The target is a LynD/TruD winged helix-turn-helix-like domain-containing protein from Microcystis, and the sequence shown may be just one domain of it. The site is a mostly helical surface, with exposed aromatic and aliphatic side chains bordered by charged ones.

Target sequence: MFNQLDWNPAYSIETLEPNTVFFLSERESICFQEPLYYRLVRLIDGQRNLDEIIDILQLEFLQNQEINPNNPNSFAVIINYSLAIQKAIFQLYKQGFLLEKKELLPSNLAILCHHLQVSQSQAFERLS

Starting design, a 73-residue minibinder: DDDERELALSLMRKFARLARRLAKKYKRANGGDDEDDFIEHIAAEIADQFVEVYGDVVSTEEIRALAEDIVKD

Folding the sequences together gives this model.
Amino acid sequence: MFNQLDWNPAYSIETLEPNTVFFLSERESICFQEPLYYRLVRLIDGQRNLDEIIDILQLEFLQNQEINPNNPNSFAVIINYSLAIQKAIFQLYKQGFLLEKKELLPSNLAILCHHLQVSQSQAFERLS
Amino acid sequence: DDDERELALSLMRKFARLARRLAKKYKRANGGDDEDDFIEHIAAEIADQFVEVYGDVVSTEEIRALAEDIVKD
């Protein structure tokens, strides 16, 4: 169902290493210092499905932390990181920064919807 | 709403599959009857986390059912 996610075009996204992400619009500017948000901004490019994004993050975590996935004592660490991935994706979607790809409007209409506080998905359904 | 609920269910199902696979590896490597108790404790903690994150859009009963899949053989 939710296999394709992409960024809300109403926002301009800026990053500063290592963990800083800005979502910038005419209506608001919001800053996060979240390692997963920083990584997700770079991974979610409209070409990857949700499974690919999650798998890439899990693989990167194992490699960067030098965790052997065959070591059963790594169970809790891997599980906790996987929970963090899910929370990040869900919160970004719930806050409106991340949308399902089918919900996206052309940038001008997305900016207008954001300015008027109208849901892009509802607007998309009415224009379709 | 319905779209938030659908995303929440999709994320939880993907997580449960991963957690179940890792729990099976843990049981094989540690080889004890007491490992089921540890895995049940972890599944309960996962359910608590899911309620905290998704509780507004998915019922506690549905969340518990998804978390129980982690302990299934």

The binder lays two helices across target Phe75, Ile79, Leu83 and Phe90. Each variant makes substitutions in the baseline, the best binder so far, and is compared with it. All structures and binding effects are computed, not measured, and may be mistaken.

What happens with serine 10 to proline, tyrosine 26 to glutamate and isoleucine 46 to leucine?

Prediction: The variant is expected to bind much more weakly and is set aside. Binder Glu26 only grazes target Pro72, where the tyrosine rested, and Leu46 loses the isoleucine's contact with target Ile79. Proline may also distort the first helix, but the three effects cannot be separated.

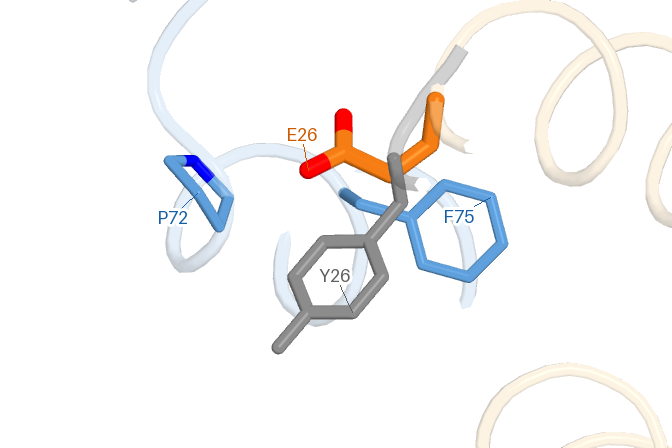
Tyrosine 26 to glutamate beside target Pro72 and Phe75, with the old side chain gray, the new one orange and target residues blue. In every panel, a dashed line is a polar contact in that particular model; a bond that most other predictions lack is treated as absent in the text.

What follows from serine 10 to threonine, lysine 14 to arginine and phenylalanine 38 to tyrosine?

Prediction: Together they are expected to help, and all three enter the baseline. Binder Lys14 forms a salt bridge with target Asp51, whereas Arg14 reaches both Asp51 and Asp55. Its broad guanidinium group plausibly suits this acidic pair, though it is not tested alone. Binder Thr10 stays peripheral, and Tyr38 keeps a ring against target Phe75.

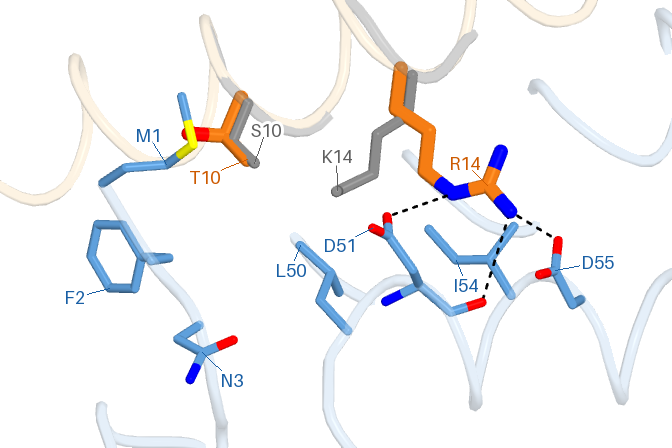
Lysine 14 to arginine and serine 10 to threonine, near target Phe2, Leu50, Asp51 and Asp55.

How does the binder fare with phenylalanine 50 to leucine and valine 53 to glutamate?

Prediction: Computed binding is about the same, so the baseline stays. The leucine still meets target Leu83. Binder Glu53 adds contact with target Phe90 and a hydrogen bond to target Gln91, without evident benefit.

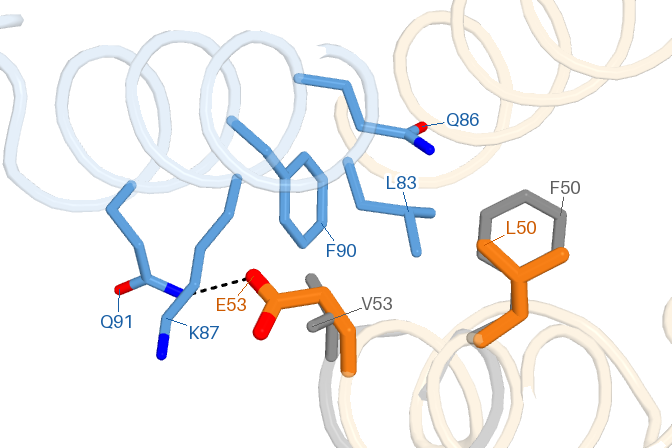
Valine 53 to glutamate and phenylalanine 50 to leucine, near target Leu83, Lys87, Phe90 and Gln91.

What does tyrosine 26 to phenylalanine do?

Prediction: Little change is expected, and the tyrosine is kept. The ring stays on target Pro72 while losing contact with target Phe75, suggesting that the hydroxyl adds little in this baseline.

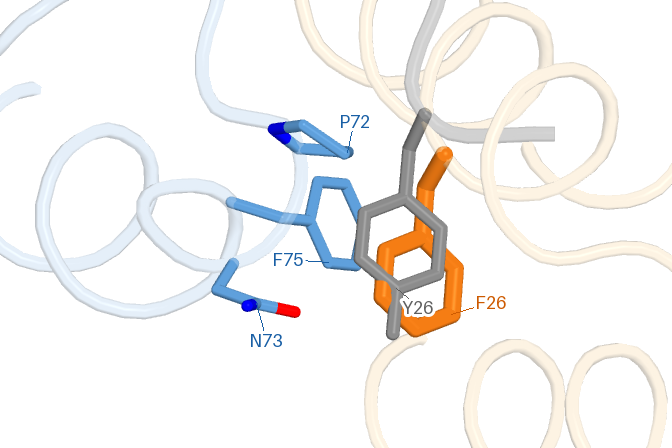
Tyrosine 26 to phenylalanine, with target Pro72, Asn73 and Phe75.

What about glutamate 4 to aspartate, alanine 8 to valine and leucine 18 to valine?

Prediction: Predicted binding is far weaker, and none is retained. The shorter binder Asp4 largely withdraws from target Tyr93, and Val18 loses the leucine's faint contact with target Gln58 and Ser82. Binder Val8 still meets target Phe90. Aspartate and valine are poorer helix formers than the residues they replace, which may contribute.

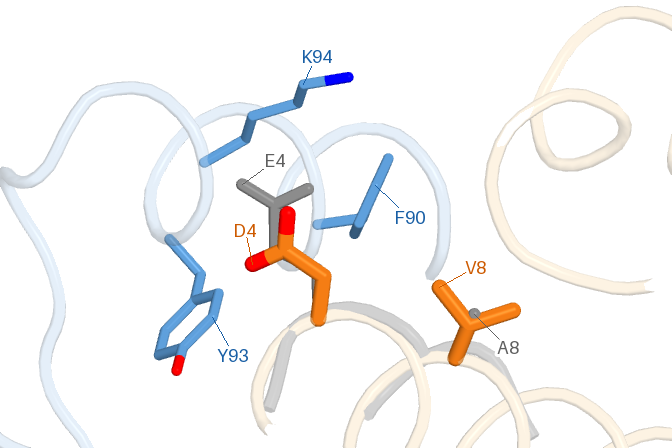
Glutamate 4 to aspartate and alanine 8 to valine, beside target Phe90, Tyr93 and Lys94.

What comes of alanine 8 to glycine with phenylalanine 50 to isoleucine?

Prediction: The pair is expected to hurt and is dropped. Binder Gly8 only brushes target Phe90, as Ile50 does target Leu83. Hydrogen bonds from binder Leu11 and Tyr54 to target Gln86 also disappear. A flexible glycine may loosen the helix, although either substitution could be responsible.

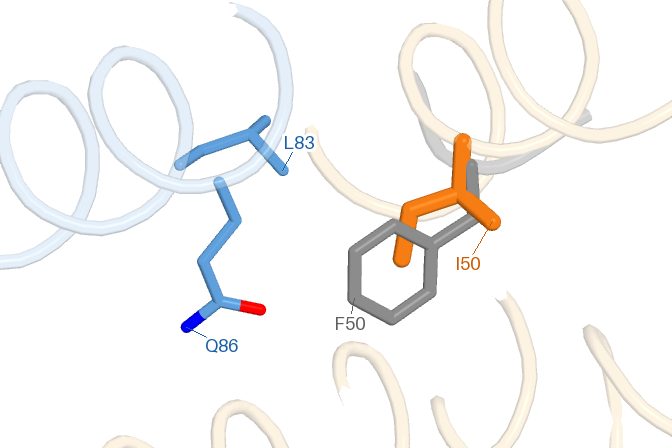
Phenylalanine 50 to isoleucine, with target Leu83 and Gln86.

What is the effect of threonine 10 to valine?

Prediction: Modelled binding is essentially unchanged, and threonine remains. These similarly shaped side chains both skim target Leu50, so trading a hydroxyl for a methyl seems unimportant at this edge.

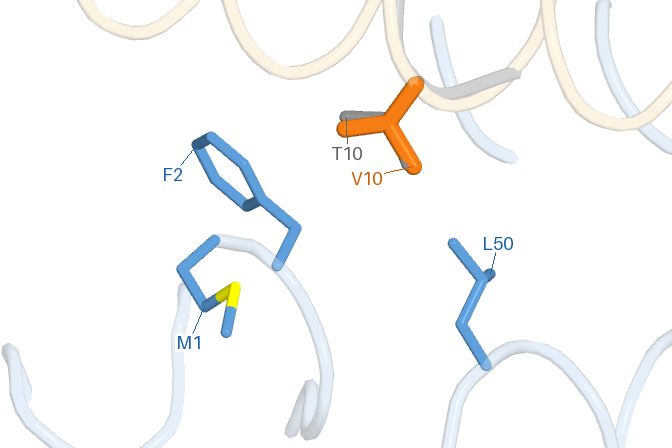
Threonine 10 to valine, near target Met1, Phe2 and Leu50.

What does phenylalanine 15 to leucine do?

Prediction: This variant is predicted to bind more tightly and becomes the baseline. Leucine keeps contact with target Leu83 and Gln86 while giving up Ile79 and Ser82. Lost contacts do not explain a gain, but the rigid ring may be too bulky to sit comfortably against this target helix.

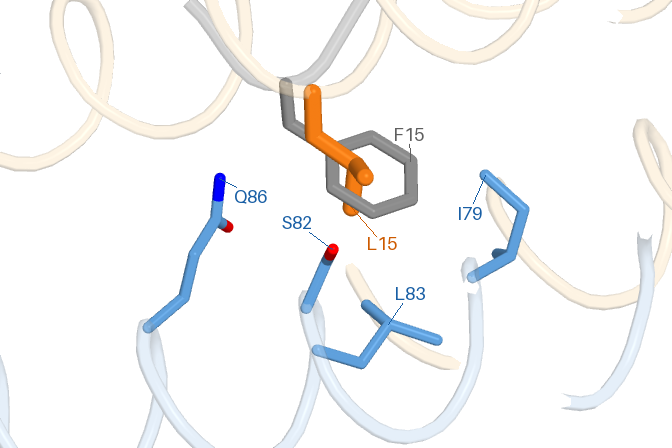
Phenylalanine 15 to leucine, facing target Ile79, Ser82, Leu83 and Gln86.

What happens with alanine 8 to lysine, lysine 25 to glutamate and glutamine 49 to proline?

Prediction: The combination is expected to hurt greatly, so the baseline stands. Binder Pro49 still meets target Leu83 but lacks the glutamine's hydrogen bond to target Lys87, while the other two positions keep their contacts. Proline cannot donate a backbone hydrogen bond, so disruption of the second helix is a plausible, unisolated cause.

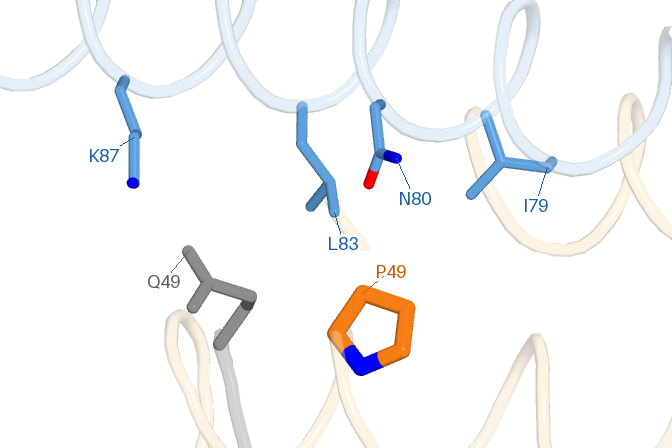
Glutamine 49 to proline, near target Ile79, Asn80, Leu83 and Lys87.

How does phenylalanine 50 to glutamine fare?

Prediction: Predicted binding holds level, and phenylalanine is retained. Glutamine makes only slight contact with target Leu83, but binder Ile46 now reaches that residue and may compensate. An aromatic ring appears dispensable here.

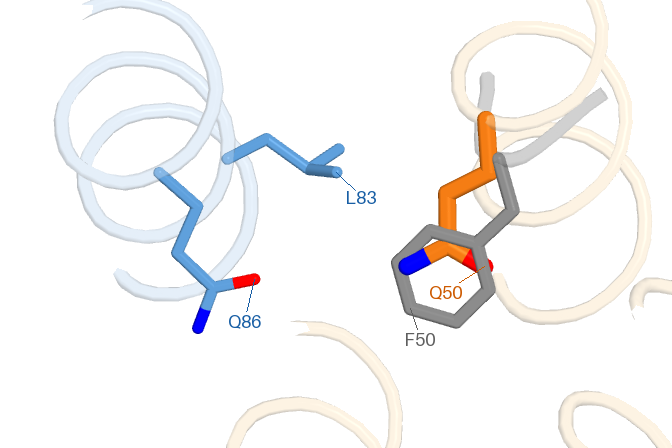
Phenylalanine 50 to glutamine, beside target Leu83 and Gln86.

What follows from alanine 23 to arginine and lysine 25 to asparagine?

Prediction: The variant is predicted to bind more weakly and is not kept. Binder Ala23 sits against target Phe75, whereas Arg23 finds no lasting partner, and the binder shifts on the target. Binder Asn25, like the lysine, only grazes target Asn70. Arginine may simply not fit the space that alanine occupies.

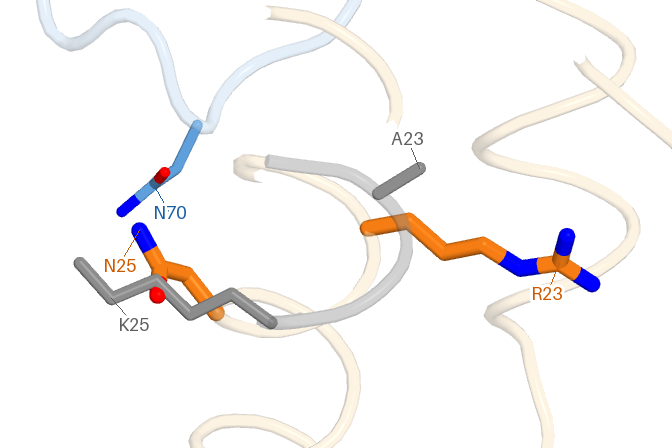
Lysine 25 to asparagine and alanine 23 to arginine, with target Asn70 and the old binder overlaid on the new pose.

What comes of glutamate 35 to tyrosine with glutamine 49 to serine?

Prediction: Predicted binding is stronger, and both join the baseline. Binder Glu35 has no steady partner, but Tyr35 lies against target Pro72 and hydrogen-bonds to its backbone. Nearby, binder Tyr26 and Asn30 gain contacts with target Pro69 and Pro72, respectively. Binder Ser49 stays on target Leu83 but loses the hydrogen bond to target Lys87. The gain may come from enclosing the target's prolines, which pair well with aromatic rings, though neither substitution is tried alone.

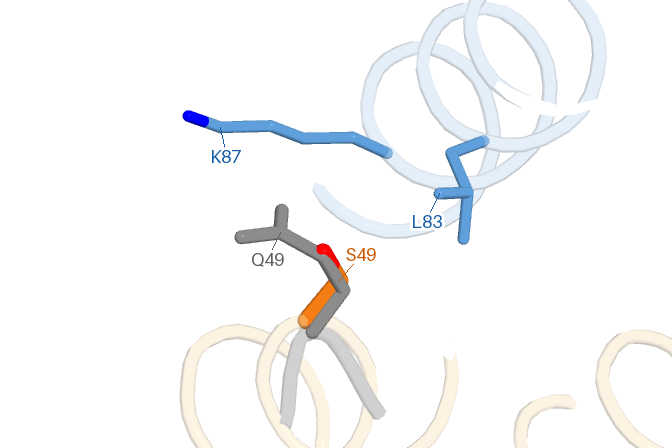
Glutamine 49 to serine, with target Leu83 and Lys87.

What about aspartate 3 to tyrosine and isoleucine 46 to phenylalanine?

Prediction: These are expected to hurt, and neither is carried forward. Binder Tyr3 removes a negative charge near target Glu103 and spreads onto target Tyr93 and Lys102, which looks favorable. Binder Phe46 remains on target Ile79, but binder Ile42 and Ser49 lose their contacts with target Ile79 and Leu83. Crowding by the ring at position 46 is one possible explanation.

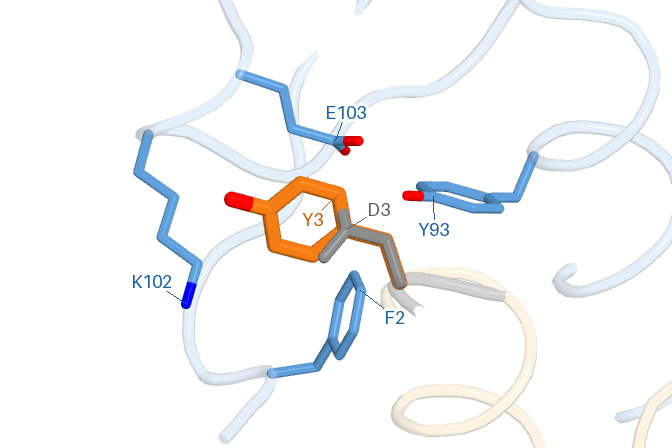
Aspartate 3 to tyrosine, among target Phe2, Tyr93, Lys102 and Glu103.

What is the effect of leucine 15 to alanine?

Prediction: Binding is expected to stay much the same, so leucine remains. Alanine scarcely reaches target Leu83 and Gln86, but binder Leu18 and Ala19 settle against target Ile79. This fits the idea that avoiding bulk at position 15 matters more than filling the space.

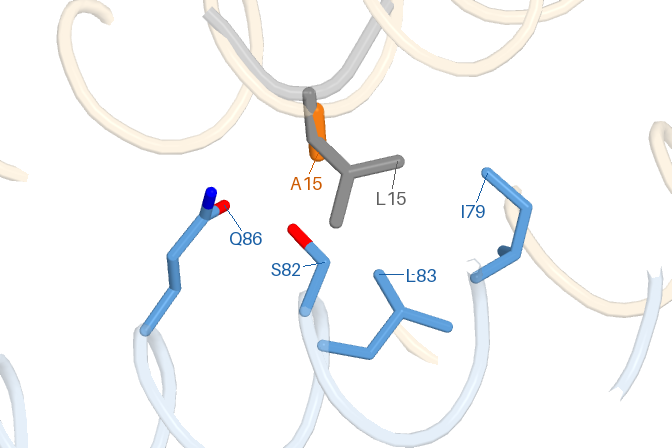
Leucine 15 to alanine, facing target Ile79, Ser82, Leu83 and Gln86.

How does glutamate 4 to alanine fare?

Prediction: No clear difference is predicted, and glutamate stays. Alanine gives up most contact with target Phe90 and Tyr93, so that contact seems to contribute little. The earlier loss with binder Asp4 therefore probably involves more than a shortened side chain.

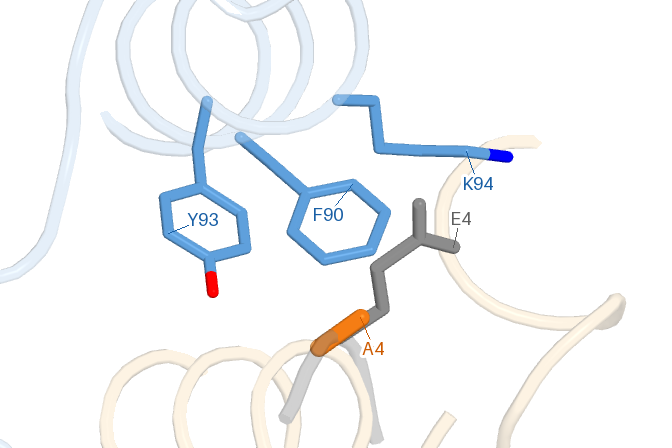
Glutamate 4 to alanine, beside target Phe90, Tyr93 and Lys94.

What happens with glutamate 6 to leucine, leucine 7 to tyrosine and leucine 11 to methionine?

Prediction: Predicted binding is weaker, leaving the baseline in place. Binder Leu6 loses the glutamate's hydrogen bond to the backbone of target Met1. Binder Tyr7 leaves target Tyr93 for Leu50, Ile89 and the Gln86 backbone, while binder Met11 additionally reaches target Ile54. Meanwhile, binder Ala8 separates from target Phe90, and binder Leu15 from target Ser82 and Gln86. The new side chains may gain their contacts at their neighbors' expense.

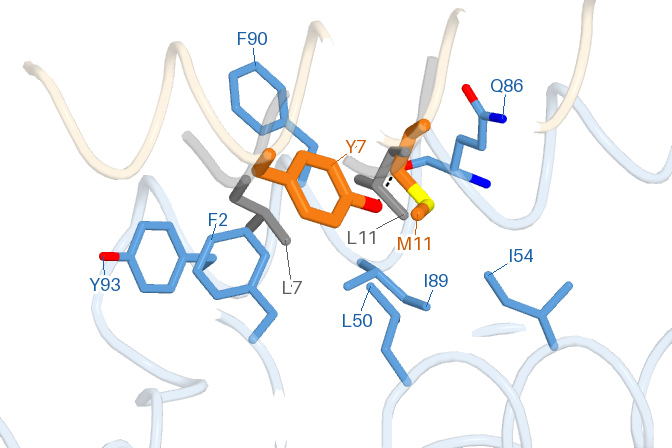
Leucine 7 to tyrosine and leucine 11 to methionine, among target Phe2, Leu50, Ile54, Gln86, Ile89 and Phe90.

The best design overall carries Thr10, Arg14, Leu15, Tyr35, Tyr38 and Ser49. It is predicted to bind far more tightly than the starting design, and its interface is modelled with confidence.

Final sequence: DDDERELALTLMRRLARLARRLAKKYKRANGGDDYDDYIEHIAAEIADSFVEVYGDVVSTEEIRALAEDIVKD

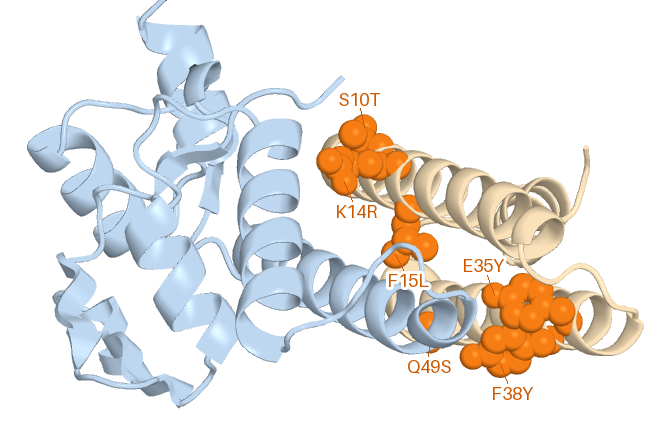
The whole final complex, with the target pale blue, the binder pale orange and side chains that differ from the start as orange spheres.

The predictions favor two intact helices that cover the target's hydrophobic strip without crowding it. At one end, binder Leu7, Ala8 and Leu11 present aliphatic side chains to target Phe2, Leu50, Phe90 and Tyr93, while binder Tyr54 hydrogen-bonds to target Gln86. In the middle, leucine or alanine is favored over phenylalanine at binder position 15, and binder Ile42 and Ile46 cover target Ile79. At the other end, binder Leu22, a small Ala23 and the rings of Tyr26, Tyr35 and Tyr38 surround target Pro72 and Phe75. Binder Arg14 complements target Asp51 and Asp55, although its benefit, like that of Tyr35, is inferred from a combined variant.

Binder positions 4, 10 and 50 tolerate some change. The predictions disfavor variants that put proline, glycine or several poor helix formers into the helices, or larger side chains at binder positions 7, 23 and 46, though each of these warnings rests on substitutions made together. Extra contacts alone do not ensure tighter predicted binding, especially when neighboring residues lose theirs.